Client: The target is the guanylate kinase-like domain-containing protein from Peptoniphilaceae.

Target sequence: MLFVLLGPSGSGKTTQAKKLAELPHFHKIITATTRPARPSEKDGRDYYFLSDTGYDEKLKRGELLAPTQIHGARYGIPKEDLLALAQSNHRHGVVVLDDRGAKELRALGAIAIALTLPEAERHRRLERRKEKGRFQKEETDFIADDTLSSEGNVEDVFSHLKNCVEKYL

Starting binder: MSEEELRRKLRELEREILRKLEEEWEKNPTDNFAEIFEIMVNIYDLFSEIFYDILEGNVFPEEDEEFREMFFDVSEKFLEEQKRKRQ

Predicted structure:
């Protein structure tokens, strides 16, 4: 099974995805990117760090799924890694994507789980950021397979996430 | 190729995607991830190649994005319809 986590900034989706990937038979799906690795990051663990040319070649050959661009850095999921997941017995994949990427992977058979922020907390975060030039209209025809609140501490949210995921196993 | 001819070919492509989805699902109606992924990736690869052939390999990033959006819109609606029919 492939699980895609999505949600707004501050929903804790990355933290929750890491915790989910630590469960038995769960595996992180490693995203390819053109952004430089940070000092604490390792190629093949945190991302596949590609040159712009390397990314272009993979994209032209159809080897990347859910390609996207964020602030000049490009991202995509290696098709071969998802094929390997699909061919494996009893393995489950976890990946974090934006709404568009989640829609694309859902149309390829993934289960999309949306983490929501309470409206009041979302508003407070927008106020703190001084949202001039950074606020984007939420545009959504996208329907996740399931939705949970990201309200509460990390362990409570993870307990709900685990219960949610078990419905599809 | 004229703009009108291009639009006609792209509309035909959209109909062919739906027909192929219907054909594959009639042969193997499934909710299994591995089967869905294999079917959908194969169809995506096939029609992505046809799309590139229509544009003679001269695909701008905006056109590629437009094709992906159309393909995944059609595919998502189709899969939702199949789920509804199973109920």
């Amino acid at each position: 099974m492939l699980f895609v986590l999505l949600g707004p900034s501050g929903s804790g989706k990355t933290t929750q995805a890491k915790k989910l990937a630590e469960l038995p038979h769960f595996h992180k799906i490693i995203t390819a990117t053109t952004r430089p690795a940070r000092p604490s990051e390792k190629d093949g663990r945190d991302y596949y760090f590609l040159s712009d040319t390397g990314y272009d070649e993979k994209l032209k050959r159809g080897e990347l799924l859910a390609p996207t661009q964020i602030h000049g850095a490009r991202y995509g999921i290696p098709k071969e890694d998802l094929l390997a997941l699909a061919q494996s017995n009893h393995r489950h994949g976890v990946v974090v994507l934006d709404d568009r990427g989640a829609k694309e992977l859902r149309a390829l058979g993934a289960i999309a789980i949306a983490l929501t922020l309470p409206e009041a907390e979302r508003h407070r975060r927008l106020e703190r950021r001084k949202e001039k030039g950074r606020f984007q209209k939420e545009e959504t025809d996208f329907i996740a397979d399931d939705t949970l609140s990201s309200e509460g501490n990390v362990e409570d949210v993870f307990s709900h996430l685990k219960n949610c995921v078990e419905k599809y196993l | 190729m004229s703009e009108e001819e291009l639009r006609r070919k792209l509309r035909e492509l959209e109909r062919e995607i739906l027909r192929k989805l219907e054909e594959e699902w009639e042969k193997n109606p499934t909710d299994n991830f591995a089967e869905i992924f294999e079917i959908m990736v194969n169809i995506y690869d096939l029609f992505s190649e046809i799309f590139y052939d229509i544009l003679e390999g001269n695909v701008f990033p905006e056109e590629d994005e437009e094709f992906r959006e159309m393909f995944f819109d059609v595919s998502e609606k189709f899969l939702e319809e199949q789920k509804r029919k199973r109920q």

Consultant: All structures and effects on binding here are computed predictions, not laboratory measurements.

Client: Suppose the binder has methionine in place of Asp64. What happens to binding?

Consultant: It likely improves, making this design the current lead. Neither residue at this helix 3 position holds a steady target contact, and binder Arg68 loses its hydrogen bond to the backbone of target Pro67, so the contacts don't explain the gain.

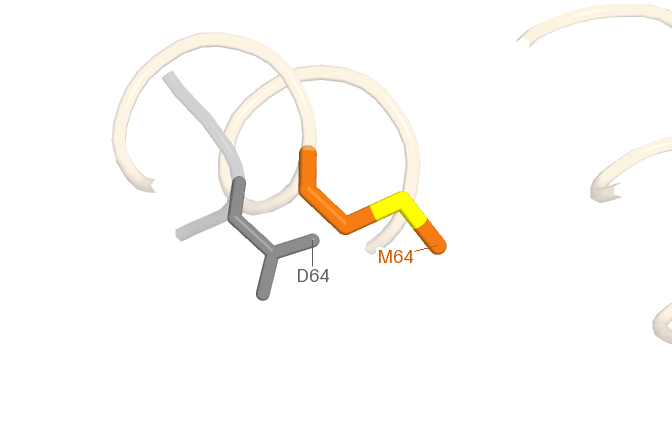
Methionine (orange) in place of Asp64 (gray), with no target residue (blue in other close-ups) near enough to draw. Only one of the repeated predictions is pictured each time, with dashes for its possible hydrogen bonds; some don't hold up in repeat predictions, and the text doesn't count them.

Client: Do tyrosine in place of Met40, arginine in place of Phe72 and alanine in place of Glu76 favour binding or disfavour it?

Consultant: They strongly disfavour it, by prediction. In the current lead, Met40 and Phe72 meet target Leu108, and Glu76 pairs with target Arg106. The variant cannot be placed reliably. Disrupted hydrophobic packing is plausible, but no single edit can be blamed.

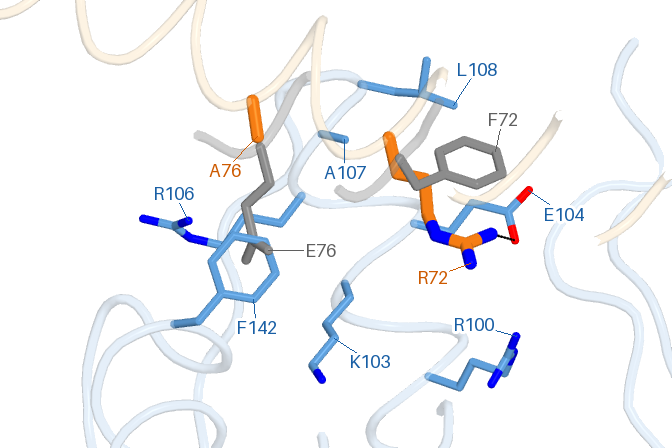
Arginine in place of Phe72 and alanine in place of Glu76, near target Arg106, Ala107 and Leu108.

Client: Is binding lower or higher with lysine in place of Phe72 and threonine in place of Leu79?

Consultant: Far lower, as modelled, with no dependable bound arrangement. Both original helix 3 residues lie against target Ala107, with Phe72 also covering target Glu104 and Leu108. Polar replacements probably suit this largely nonpolar patch poorly.

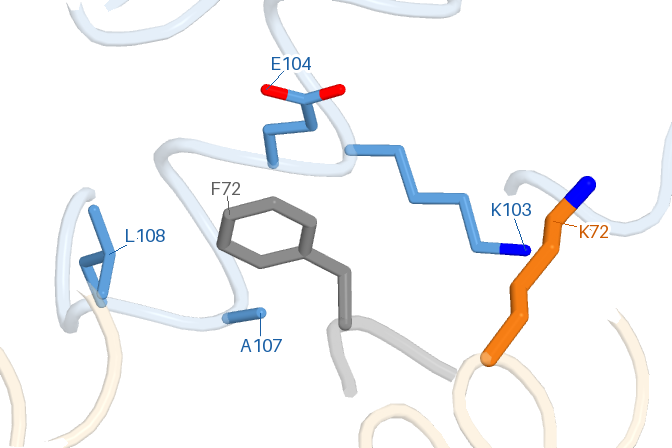
Lysine in place of Phe72, overlaid on the earlier pose beside target Glu104, Ala107 and Leu108.

Client: Suppose we put aspartate in place of Val41. What happens?

Consultant: Binding probably weakens greatly. Val41, on helix 2, only grazes target Lys79 and Leu108. Aspartate gains a salt bridge to that lysine, but binder Phe37 loses target Ala86, and binder Glu69 its bridge to target Arg100. The new pair may not repay the cost of drawing a charge out of water.

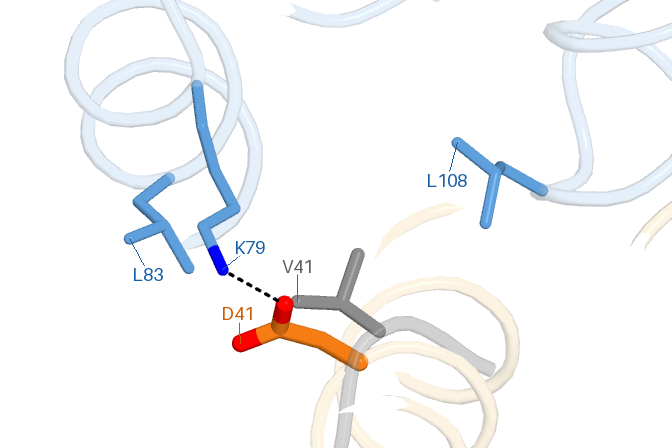
Aspartate in place of Val41, near target Lys79, Leu83 and Leu108.

Client: Do glutamate in place of Arg68, glutamate in place of Asp73 and arginine in place of Lys83 favour binding or disfavour it?

Consultant: They are predicted to disfavour it heavily. The originals form salt bridges with target Glu104, Lys103 and Asp145 respectively. The new contacts are uncertain. Reversing the charge facing Glu104 could cause repulsion, though that edit isn't isolated.

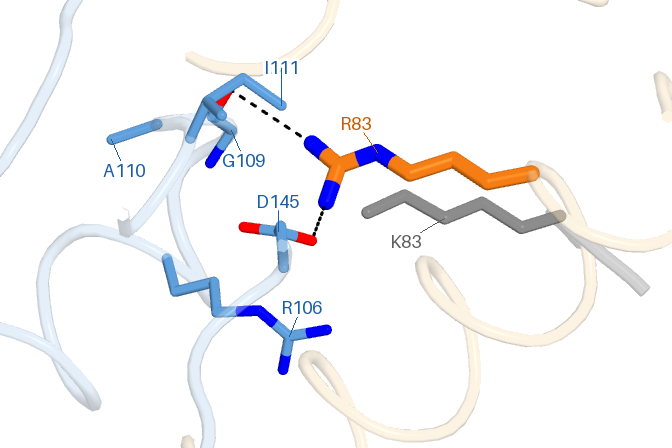
Arginine in place of Lys83, near target Arg106 and Asp145.

Client: Is binding lower or higher with asparagine in place of Phe37, valine in place of Ser75 and tryptophan in place of Glu80?

Consultant: Much lower in the prediction, with no trustworthy placement. Phe37 normally nestles among target Leu65, Leu82, Leu83, Ala86 and Leu108, Ser75 brushes target Ala107, and Glu80 pairs with target Arg106. Losing the ring and the salt bridge may both matter.

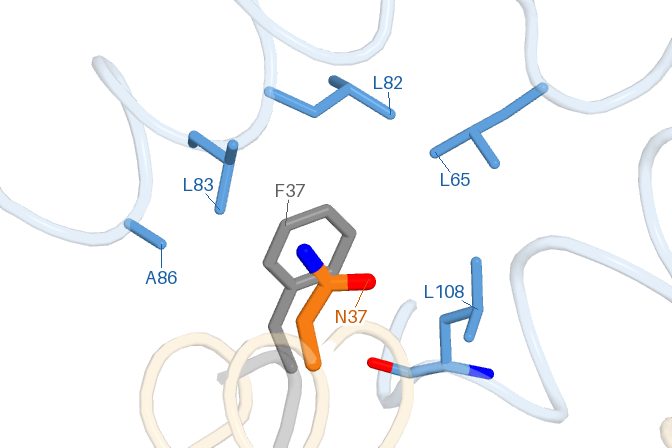
Asparagine in place of Phe37, overlaid on the earlier pose among target Leu65, Leu82, Leu83 and Leu108.

Client: Suppose we introduce arginine in place of Ala34, alanine in place of Glu38 and isoleucine in place of Tyr52. What follows?

Consultant: Binding likely improves greatly, and this becomes the current lead. Where Ala34 touched target Ala86, the longer arginine reaches the target loop at Ser88 and Asn89, hydrogen bonding to the serine's backbone. Binder positions 38 and 52, previously without steady partners, meet target Ala86 and Arg61 respectively. The whole binder shifts, bringing its Phe33 against target Ile111 and Tyr168. The credit cannot be divided among these helix 2 edits.

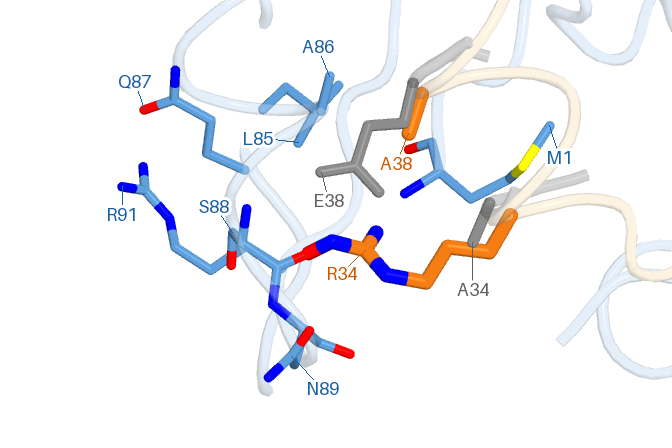
Arginine in place of Ala34 and alanine in place of Glu38, near target Ala86, Ser88 and Asn89, with the old binder overlaid on the new pose.

Client: Does proline in place of Phe33 favour binding or disfavour it?

Consultant: Neither, the prediction suggests, so the current lead stays. Proline keeps the contacts with target Met1 and Ile111 but loses Tyr168, while binder Arg34 gains a hydrogen bond to the backbone of target Asn89. An aromatic ring seems dispensable here.

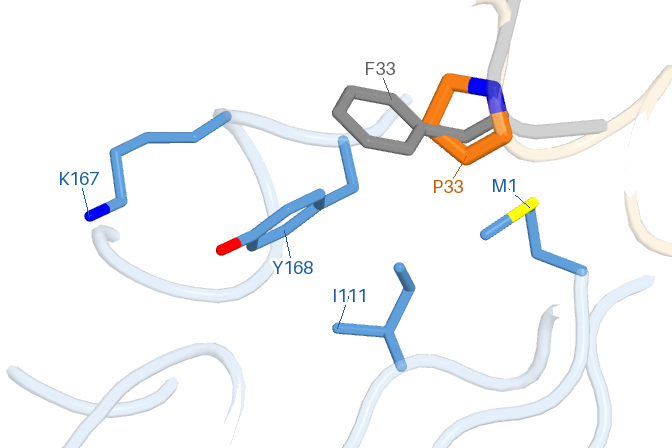
Proline in place of Phe33, near target Met1, Ile111 and Tyr168.

Client: Is binding lower or higher with glycine in place of Arg68?

Consultant: Lower, as computed. Arginine rests against target Pro67 and pairs with target Glu104. Glycine does neither and may also loosen helix 3. New contacts nearby with target Asp56 and Leu59 apparently don't compensate.

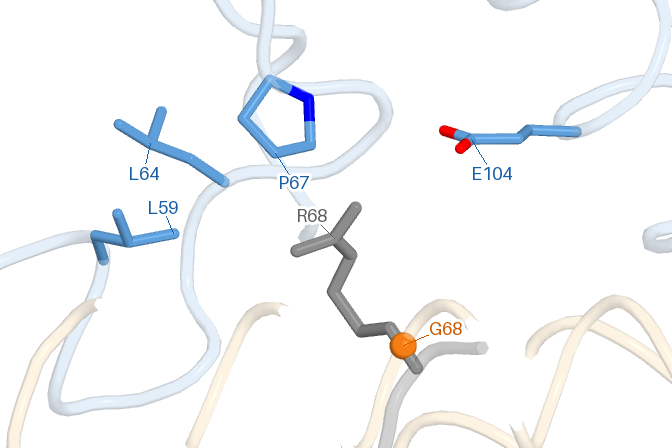
Glycine in place of Arg68, near target Pro67 and Glu104.

Client: Suppose the binder carries arginine in place of Glu49. What changes?

Consultant: Probably little in predicted binding, and the edit isn't kept. A salt bridge with target Lys79 gives way to neighbouring positive charges. Either that bridge matters little, or new hydrogen bonds from binder Arg34 to target Arg91 and His92 offset its loss.

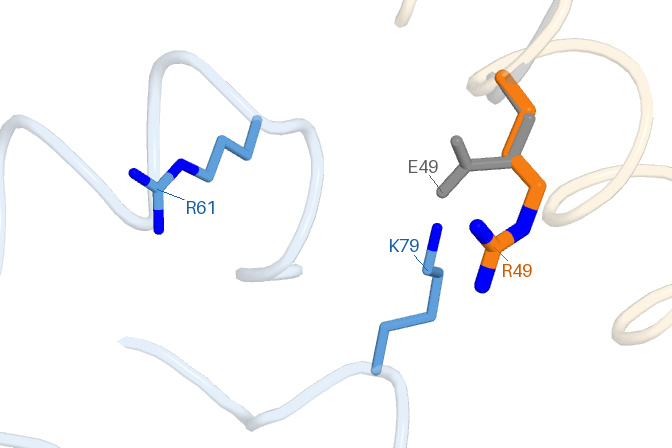
Arginine in place of Glu49, near target Arg61 and Lys79.

Client: Do alanine in place of Phe33 and glutamate in place of Tyr44 favour binding or disfavour it?

Consultant: They sharply disfavour it, as modelled. Phe33 meets target Met1, Ile111 and Tyr168, while Tyr44 meets target Leu65, Lys79 and Leu108. Neither replacement holds a steady contact, and the binder shifts. Since proline is tolerated at 33, I suspect the tyrosine's loss, but alanine may contribute.

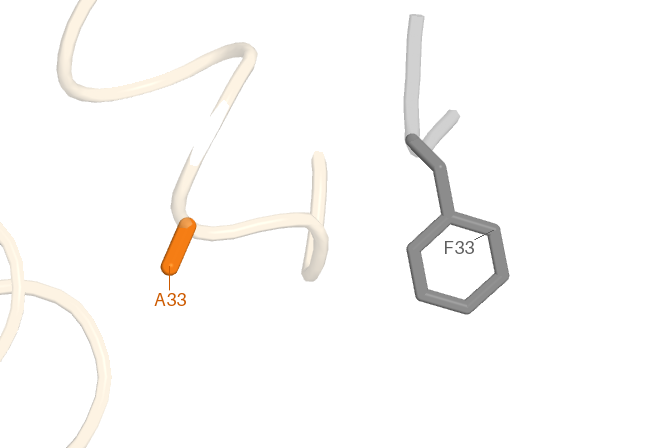
Alanine in place of Phe33, with the old binder overlaid on the new pose and no target residue near enough to draw.

Client: Is binding lower or higher with methionine in place of Phe37?

Consultant: Far lower, by prediction. The ring spans target Met1, Leu2, Leu85, Ala86 and Gly109, whereas methionine retains only Leu2 and Ala86. Hydrophobicity alone seems insufficient, and the site probably needs the ring's broad, rigid shape.

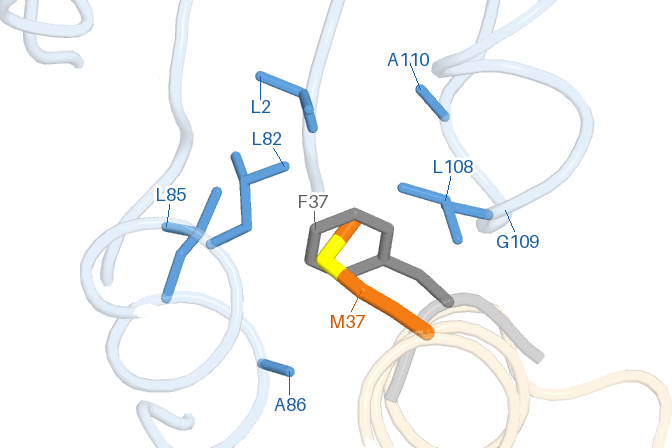
Methionine in place of Phe37, near target Leu2, Leu85, Ala86 and Gly109.

Client: Suppose we combine tyrosine in place of Phe37, tyrosine in place of Ile52 and asparagine in place of Phe72. What happens?

Consultant: Binding is expected to weaken greatly, and the bound arrangement is unresolved. Ile52 normally touches target Arg61, and both phenylalanines cover largely nonpolar surfaces. Burying a hydroxyl or amide on those surfaces could be costly, though the effects can't be separated.

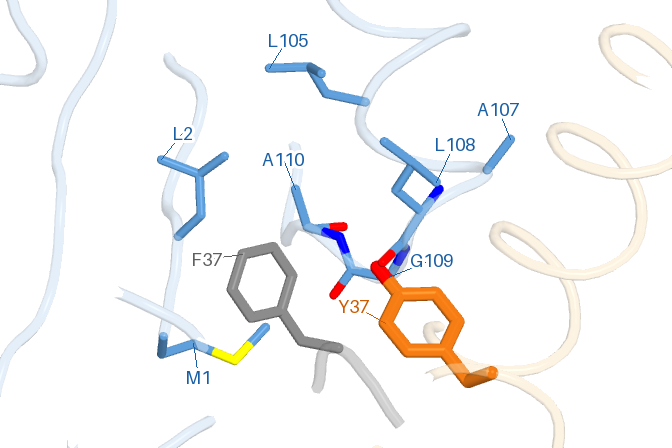
Tyrosine in place of Phe37, overlaid on the earlier pose near target Met1, Leu2 and Gly109.

Client: Does methionine in place of Phe71 favour binding or disfavour it?

Consultant: Neither, it seems from the prediction, so the current lead stands. Phe71 only skims target Leu108 and methionine has no steady partner, suggesting a peripheral position on helix 3.

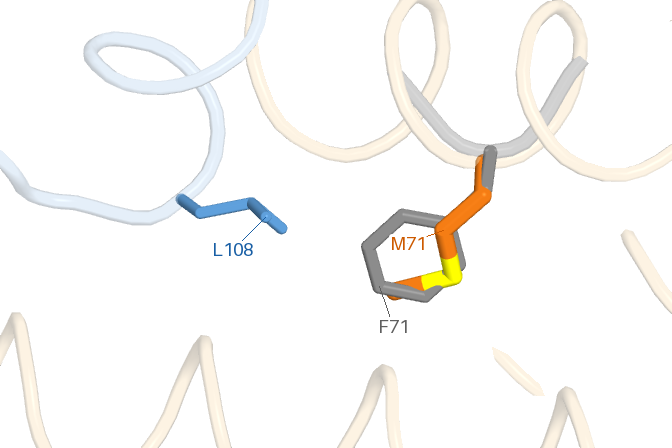
Methionine in place of Phe71, near target Leu108.

Client: Is binding lower or higher with proline in place of Phe33 and threonine in place of Phe60?

Consultant: Higher, as predicted, and both edits enter the current lead. Proline again keeps target Met1 and Ile111, and binder Arg34 adds hydrogen bonds to target Asn89 and His92. In the binder's loop, threonine lightly meets target Lys60, where phenylalanine had no steady contact. Proline alone changes little, which points to threonine or the combination, though so faint a contact hardly explains it.

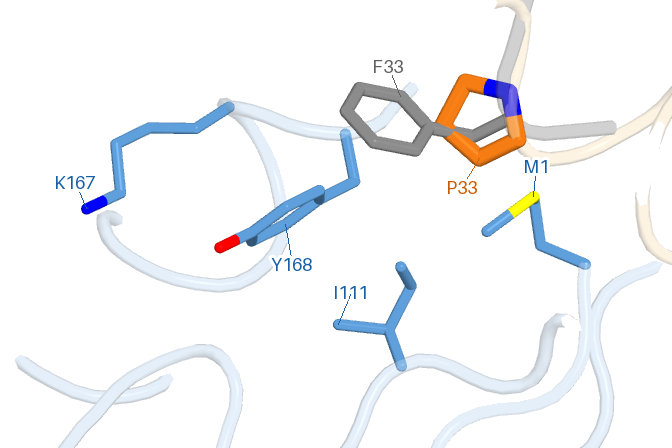
Proline in place of Phe33, beside target Met1, Ile111 and Tyr168.

Client: Suppose we add aspartate in place of Met40, aspartate in place of Glu49 and tryptophan in place of Val59. What then?

Consultant: Binding likely weakens greatly. Tryptophan turns a glancing contact with target Lys60 into packing and backbone hydrogen bonds. However, Asp40 sets a charge against target Leu108, where methionine was, and the shorter Asp49 loses salt bridges to target Arg61 and Lys79. With arginine tolerated at 49 earlier, position 40 is my main suspect.

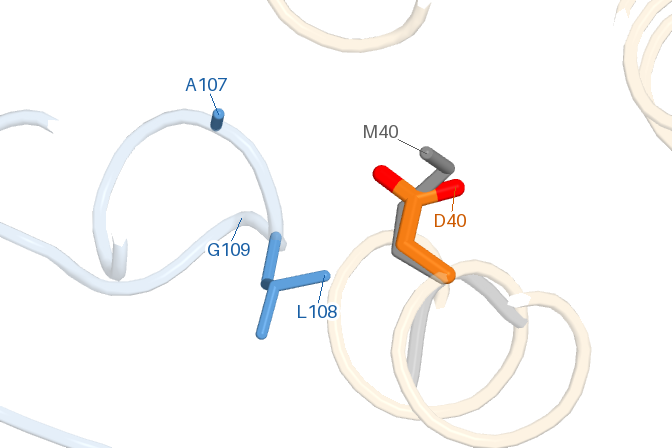
Aspartate in place of Met40, near target Ala107, Leu108 and Gly109.

Client: Do tyrosine in place of Ile52 and asparagine in place of Pro61 favour binding or disfavour it?

Consultant: Neither, as computed, so they aren't kept. Tyrosine retains target Arg61 and adds Lys60, while asparagine retains target Lys60 and adds Leu59. Extra contact along this stretch seems to offer little.

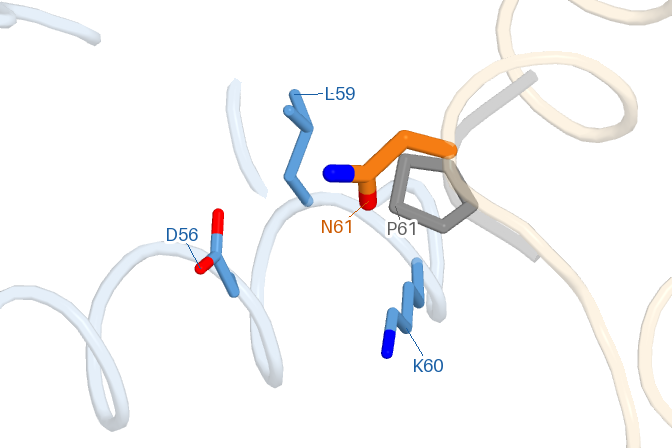
Asparagine in place of Pro61, near target Asp56, Leu59 and Lys60.

Client: Is binding lower or higher with tyrosine in place of Ile52 and aspartate in place of Glu65?

Consultant: Essentially the same by prediction, leaving the current lead unchanged. Tyrosine again reaches target Lys60 as well as Arg61, and the shorter acid loses only a marginal contact with target Arg100. Both positions appear tolerant of these edits.

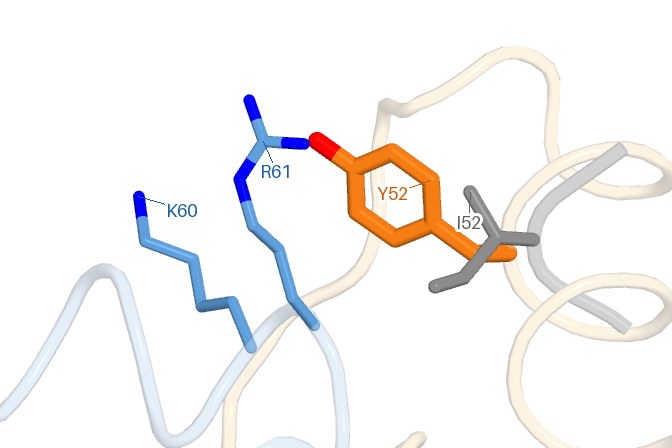
Tyrosine in place of Ile52, near target Lys60 and Arg61.

Client: Which design ranks best overall?

Consultant: The one carrying Pro33, Arg34, Ala38, Ile52, Thr60 and Met64, which is predicted to bind far better than the start.

Its sequence: MSEEELRRKLRELEREILRKLEEEWEKNPTDNPREIFAIMVNIYDLFSEIFIDILEGNVTPEEMEEFREMFFDVSEKFLEEQKRKRQ

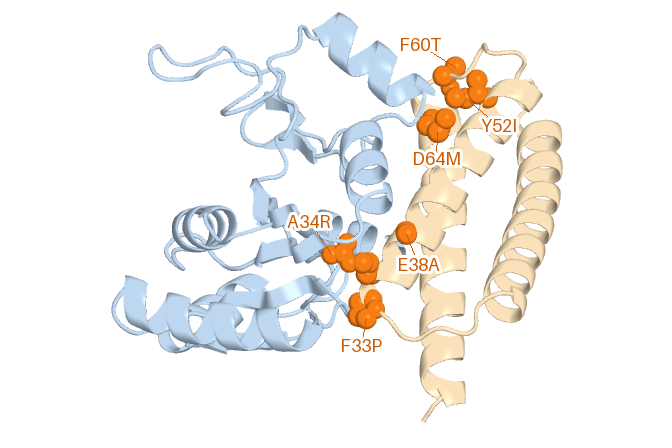
The final complex, with the target pale blue, the binder pale orange and side chains differing from the start as orange spheres.

Client: What does this target want from a binder?

Consultant: The predictions favour a hydrophobic centre with polar contacts around it. The clearest preferences are phenylalanine at binder position 37, against target Leu2, Leu82, Leu85 and Ala86, a nonpolar residue such as valine at 41, and arginine at 68, facing target Glu104.

Combined edits also support keeping the binder's nonpolar Met40 and aromatic Tyr44 and Phe72 over the patch around target Leu65 and Leu108. They favour binder Arg34 hydrogen bonding to the target loop from Ser88 to His92, accompanied by Ala38 and Ile52. Binder Met64 and Thr60 are favoured for less clear reasons, and position 33 accepts proline or phenylalanine.

The predictions argue against putting charges in the hydrophobic centre, trading the ring at 37 for a flexible chain, or removing the side chain at 68, even when new contacts appear elsewhere.